Designing a small binder for a putative prophage transcriptional regulator

A tyrosine near the N-terminus marked one end of this binding site, which ran across a loop to a helix bearing both hydrophobic and charged side chains. The target was a putative transcriptional regulator of prophage lambdaCh01 from Bacillota, possibly just one domain of it, and the binder was a 78-residue miniprotein.

Target sequence: MSYRDIMIYKIAREKSGLTQEEVIERLAELNIKLSTRQLSRYENEELIPTSYLVSRLMKIYNAEWLGYMHLQLKDDVGRILLPPVSFEDLGITVLKFQKEYGDIKEIEQLMIKMACDNKIDDTERQEWDQKVKKEVRELVSASLAVVYREEENSLEVV

Starting binder: HFNFAKYYSPEQLEFFAKKLLKKLKKLKKEAEESGEDDEISKKHYEDLKEVYELVAFDLYLYQGYSEEEAKNKIENDL

Predicted structure:
Amino acid sequence: MSYRDIMIYKIAREKSGLTQEEVIERLAELNIKLSTRQLSRYENEELIPTSYLVSRLMKIYNAEWLGYMHLQLKDDVGRILLPPVSFEDLGITVLKFQKEYGDIKEIEQLMIKMACDNKIDDTERQEWDQKVKKEVRELVSASLAVVYREEENSLEVV
Amino acid sequence: HFNFAKYYSPEQLEFFAKKLLKKLKKLKKEAEESGEDDEISKKHYEDLKEVYELVAFDLYLYQGYSEEEAKNKIENDL
């Protein structure tokens, strides 16, 4: 499923088992006024919720993955800076992590050489940017998938 | 480069290969139906594809295929 077509706020609420009314009540307990109509607008992606609202929804839904998805899909800085992360079931998450961890071992000697020099010279710049940073970024992505994955039965949260 | 056969039995490799392939076909179908694909969705597909290729390669070698036969089967699977 394309992430463009995923309504992440709706999915997070549905997986939490809460109705929109229950979410509104919990938000009111946190001094946040929101109507079910306004919540529906966020869930249908007619509006983008603020980071403040998302931070509360993450706690209400117990869904750290929602926070990361918000940042990587909806926040201008997050879309530029954050490595893309896909949230999978536990098995696929572990396989992805094992692969990316293994890929780091292949660039380890290059990283060691650069660390011993304590400099990245002009001839090493391209390898640093294209291999070292790329593979480390892939490992960070796989690591975040481990850290923020939703518990069992998160297969539909892609 | 990564070798999943060091860590997983043939039965486990087959389980994961089937799961990954099913998910890859679903993602491909959904991308075709939408007519557009964003950068994150493209990376999602490519990441799963990379994992599938490694798992399936090790599985096919275990089943007795040559490296070239395994690569060809993977291309046909996708």
């Amino acid at each position: 499923m394309s992430y463009r077509d995923i309504m992440i706020y709706k999915i997070a609420r549905e997986k939490s088992g809460l109705t929109q009314e229950e979410v509104i009540e919990r938000l009111a307990e946190l001094n946040i006024k929101l109507s079910t109509r306004q919540l529906s607008r966020y869930e249908n992606e007619e509006l983008i919720p603020t980071s403040y609202l998302v931070s509360r929804l993450m706690k209400i839904y117990n869904a750290e993955w929602l926070g990361y998805m918000h940042l990587q899909l909806k926040d201008d800085v997050g879309r530029i800076l954050l490595p893309p992360v896909s949230f999978e079931d536990l098995g696929i998450t572990v396989l992805k992590f094992q692969k990316e961890y293994g890929d780091i071992k292949e660039i380890e000697q290059l990283m060691i050489k650069m660390a011993c020099d304590n400099k990245i010279d002009d001839t090493e710049r391209q390898e640093w940017d294209q291999k070292v940073k790329k593979e480390v970024r892939e490992l960070v992505s796989a690591s975040l998938a481990v850290v923020y994955r939703e518990e069992e039965n998160s297969l539909e949260v892609v | 480069h990564f070798n999943f056969a060091k860590y997983y039995s043939p039965e486990q490799l087959e389980f994961f290969a089937k799961k990954l392939l099913k998910k890859l076909k679903k993602l491909k179908k959904e991308a075709e139906e939408s007519g557009e694909d964003d950068e994150i969705s493209k990376k999602h597909y490519e990441d799963l594809k990379e994992v599938y290729e490694l798992v399936a390669f090790d599985l096919y070698l275990y089943q007795g295929y040559s490296e070239e036969e395994a690569k060809n089967k993977i291309e046909n699977d996708l």

All structures and statements about binding here came from computation, not experiment. Each trial made replacements in the best design so far, called the reference, and was compared with it.

In the first trial, F2L left predicted binding unchanged. F2, in the binder's opening loop, had rested against target Q98, K99 and G102, whereas leucine only grazed the first two. That packing apparently contributed little, and the reference stood.

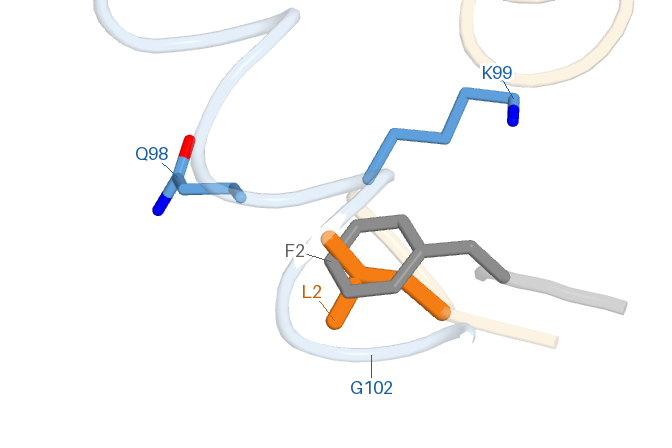
F2L beside target Q98, K99 and G102, with the old side chain gray, the new one orange and target residues blue. Each close-up shows one of several predicted models, with close polar atoms joined by dashes; only those that persist from model to model count as bonds in the text.

With Y8S, predicted binding was much weaker. In the same loop, Y8 had packed against target L95 and Q98 and hydrogen-bonded to Q98. The serine variant could not be placed confidently, so its contacts were unknown. Serine keeps a hydroxyl but lacks the ring's surface and reach, which probably mattered here. Y8 was retained.

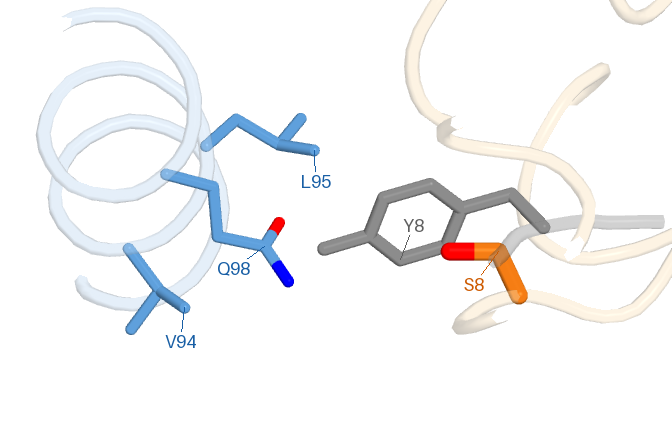
Y8S with target V94, L95 and Q98.

H1Y made no appreciable difference to predicted binding. The binder's terminal histidine had brushed target E106, and tyrosine formed a backbone hydrogen bond to it. Binder D38 also gained packing against target R4, but the reference stayed as it was.

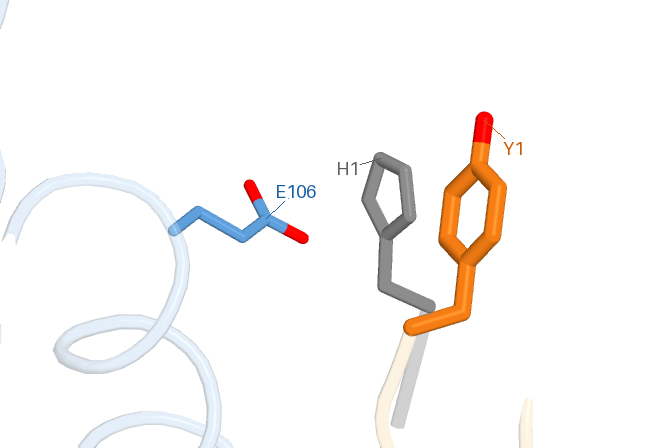
H1Y near target E106.

L54A gave a design expected to be a stronger binder, and it became the reference. L54, on the binder's second helix, had leaned on target K99, which alanine scarcely reached. Meanwhile binder F4 gained packing on Q98 and K99, while binder F2 lost K99 and G102. Trimming the leucine may have let the opening loop settle more favorably.

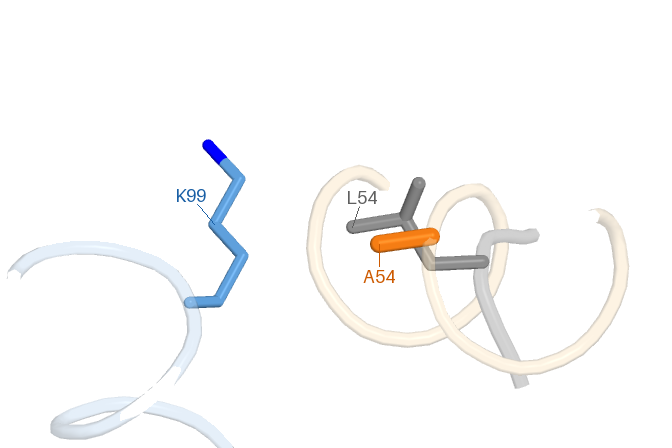
L54A next to target K99.

K23Y and S41V together weakened the modelled interaction and were discarded. On the binder's first helix, tyrosine kept K23's packing against target I92 but lost its salt bridge to E88. On the second, valine lost S41's contact with target S2 and its hydrogen bond to the backbone of Y3. Either polar loss could have been responsible, and new packing between binder F2 and target Y101 did not compensate.

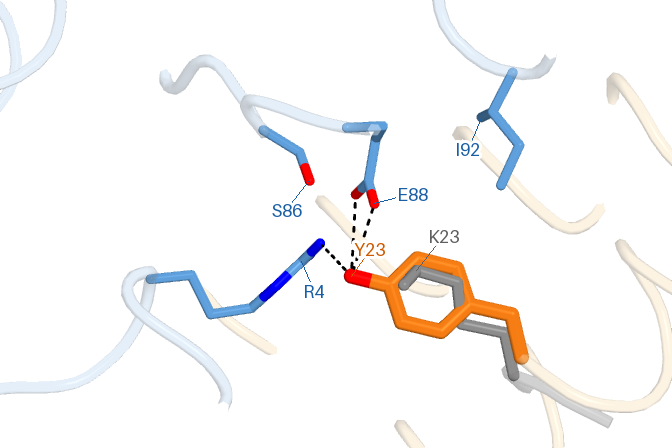
K23Y with target R4, S86, E88 and I92.

Predicted binding was reduced when K19R was paired with D47Y. Arginine on the first helix preserved the salt bridge to target D89 but not the packing on I92. On the second helix, tyrosine lay against target V85, S86 and K96, removing D47's unfavorable proximity to E138 but also its salt bridge to K96. Binder K43 lost its bridge to E138 as well. The charge network may have suffered, though neither replacement was tested alone, and neither was kept.

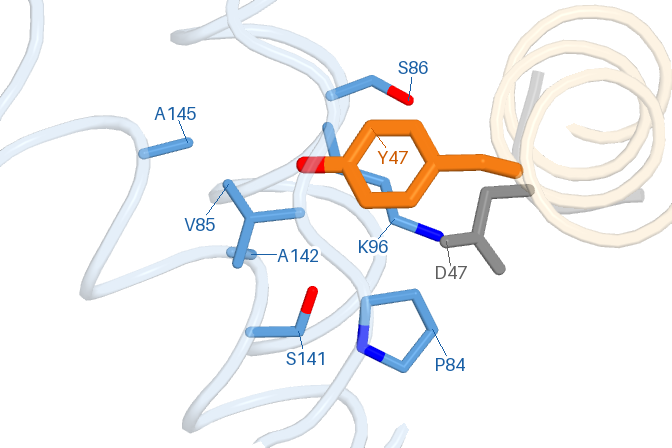
D47Y among target residues including V85, S86 and K96.

The pair E36F and D38F left the modelled interaction about as strong as before. In this reference, E36 in the binder's interhelical loop had no persistent target contact, and D38 made a hydrogen bond to the backbone of target R4. Neither phenylalanine found a stable partner, and the pair was not adopted.

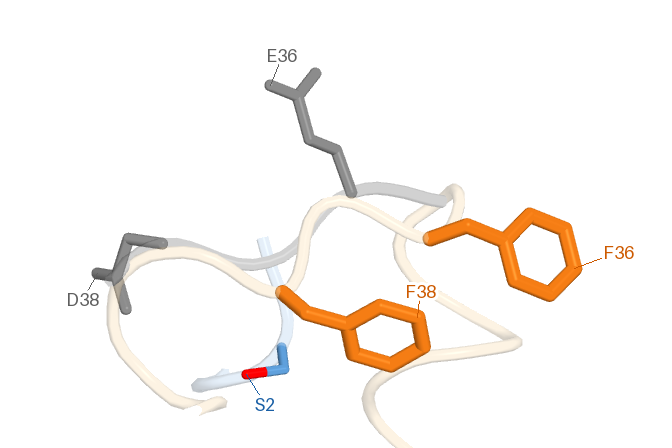
D38F and E36F near target S2, with the old binder laid onto the new pose.

After E50A, predicted binding was essentially the same, so the reference held. This second-helix glutamate had formed a salt bridge with target K99 while sitting close to the similarly charged E100. Alanine simply packed on K99. Losing an attraction and a repulsion together may have balanced out.

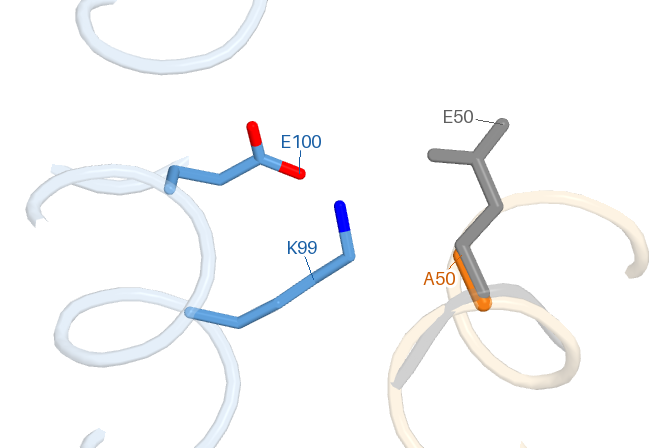
E50A with target K99 and E100.

I40L improved predicted binding and was carried forward. Early in the binder's second helix, isoleucine had packed against target Y3, Q72 and L73. Leucine kept these and also reached P84, while binder D38 gained a hydrogen bond to the backbone of Y3. Leucine branches farther from the main chain, which plausibly suited both this largely hydrophobic patch and the helix itself.

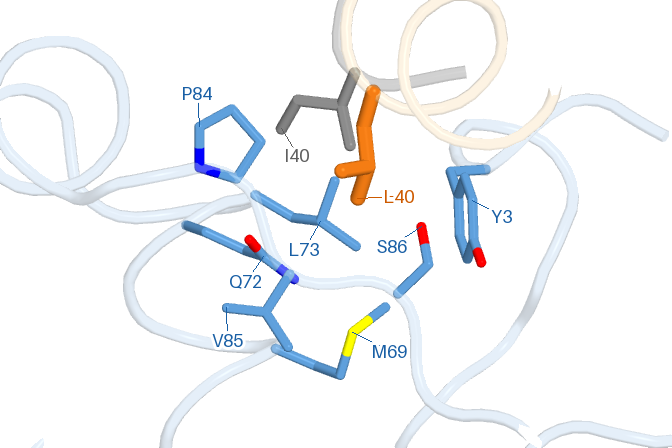
I40L among target residues including Y3, Q72, L73 and P84.

Combining D38F with the reversal L40I made predicted binding weaker, and both were dropped. By now D38 hydrogen-bonded to target S2 and the backbones of Y3 and R4, and packed on the latter two. Phenylalanine made no lasting contact. Isoleucine at binder position 40 lay against target D5 instead of the Y3 patch, suggesting that this end had shifted. The cost could not be assigned to one replacement.

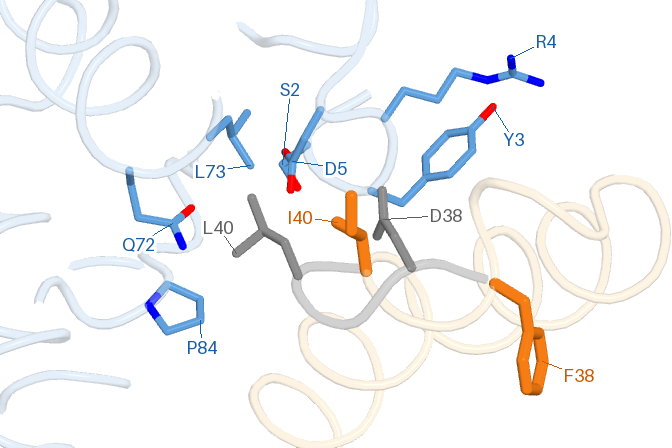
L40I and D38F with target residues including S2, Y3, R4, D5 and P84.

The H1L variant was expected to be a weaker binder and was set aside. Histidine had only skimmed target G102, D103 and E106, and leucine had no steady contact. Binder F4 lost its packing on Q98, while binder F2 regained K99 and G102. The opening loop may have rearranged, but such light contacts at position 1 did not clearly explain the result.

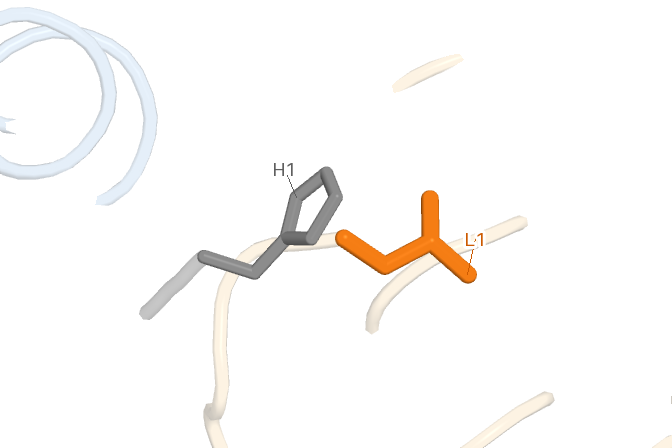
H1L, with the old binder laid onto the new pose and no target residue close enough to draw.

E30I left predicted binding unchanged. On the binder's first helix, isoleucine exchanged a hydrogen bond to the backbone of target M1 for added packing on S2. Binder D37 gained a salt bridge to target R4, while a few contacts elsewhere disappeared. The trade seemed even, and E30 remained.

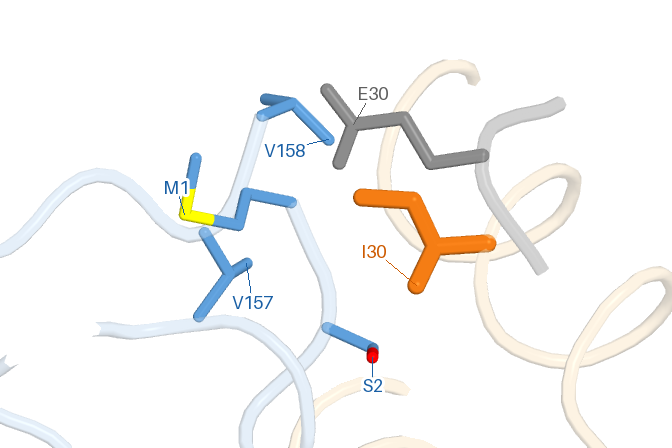
E30I with target M1, S2, V157 and V158.

With D38W, the modelled interaction got weaker, and the aspartate stayed. Tryptophan lost all of D38's contacts with target S2, Y3 and R4, and binder L40 lost Q72 and L73. A carboxylate can accept hydrogen bonds from backbone amides, which an indole cannot. This probably mattered more than in the earlier E36F and D38F trial, when D38 had been less engaged.

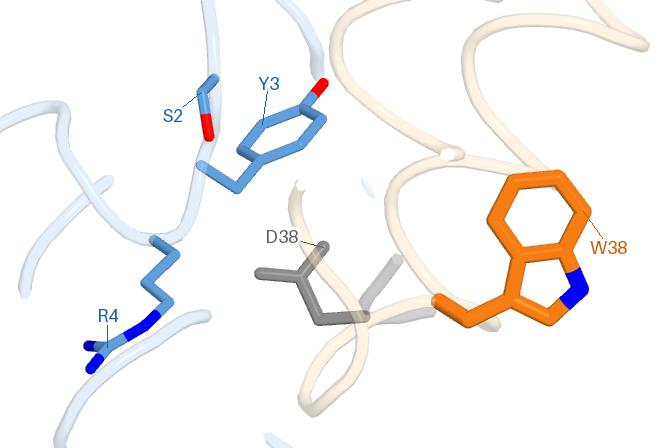
D38W beside target S2, Y3 and R4.

F4V reduced predicted binding and was not kept. In the binder's opening loop, phenylalanine had spanned target L95, Q98 and K99, whereas valine barely reached L95. It was probably too short to cover the leucine and the aliphatic stems of its polar neighbors.

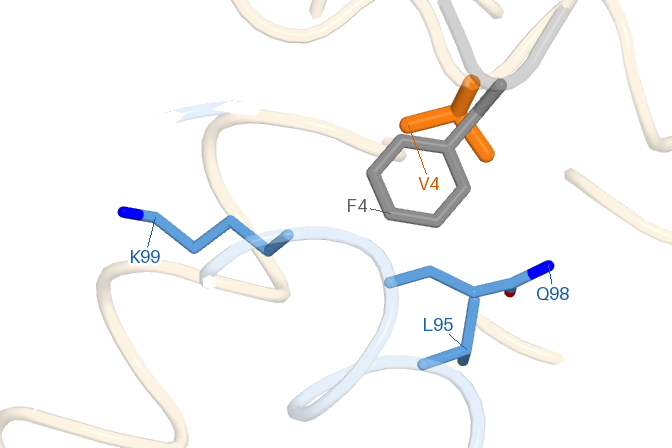
F4V against target L95, Q98 and K99.

L27F with E36A made predicted binding stronger, giving a new reference. On the first helix, L27 had made no steady target contact, and phenylalanine just brushed target M1. In the loop, alanine packed on target S2, which glutamate had only grazed. Binder K23 gained packing on target E88, L40 reached M69, and D47 hydrogen-bonded to S86. These scattered gains suggested better overall seating, but neither replacement could be credited alone.

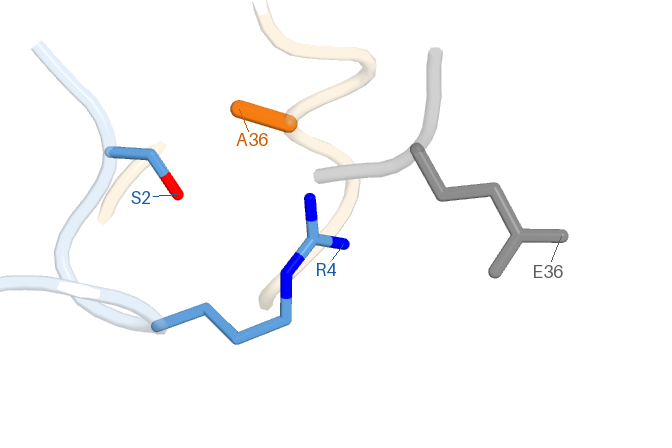
E36A near target S2 and R4.

For K26I with E50Y, predicted binding was weaker, and the reference stood. Neither residue at position 26 of the first helix held a target contact. Tyrosine at 50 kept packing on target K99 and hydrogen-bonded to D103, but gave up salt bridges to K96 and K99 along with the nearness to acidic E100 and E138. Binder F4 also lost Q98. Since alanine had been tolerated earlier, bulk or the newer K96 bridge may have mattered, although K26I could also have contributed.

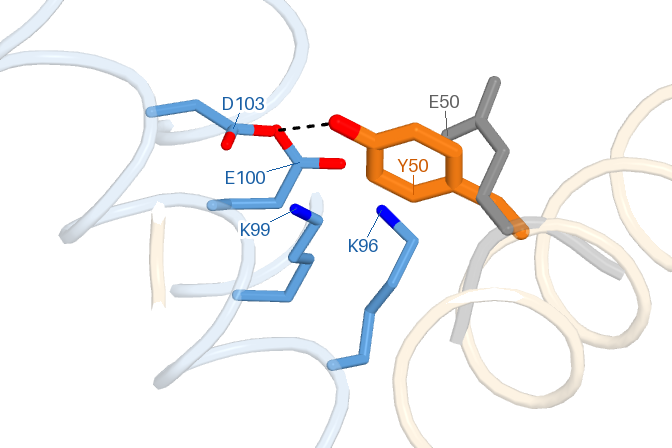
E50Y with target K96, K99, E100 and D103.

The best design carried L27F, E36A, I40L and L54A. It had a confidently modelled interface and was expected to be a much stronger binder than the start.

Final binder: HFNFAKYYSPEQLEFFAKKLLKKLKKFKKEAEESGADDELSKKHYEDLKEVYEAVAFDLYLYQGYSEEEAKNKIENDL

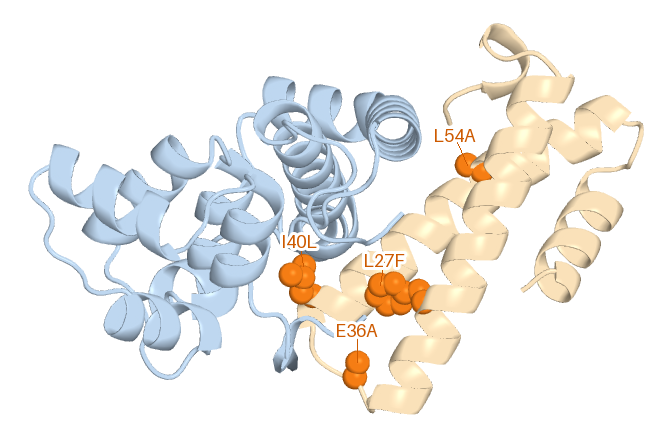
The final complex, with the target pale blue, the binder pale orange and side chains that differ from the start as orange spheres.

The predictions favored a binder that covered two patches. Around target L95 and Q98, they favored aromatic rings at binder positions 4 and 8, with a small residue at 54. Around target Y3, Q72, L73 and P84, they favored leucine at 40, with aspartate at 38 beside the target's N-terminal segment.

Between the patches, the best model placed binder F16, L20, L48 and V51 against the helix bearing target I92 and L95, although these positions were never varied. Binder K19, K23 and D47 paired with target D89, E88 and K96 respectively, and binder S41 bonded to the Y3 backbone, with support only from paired replacements. The predictions argued against shrinking the rings at 4 and 8, placing leucine at 1, or substituting bulky aromatics for polar residues that were already well engaged.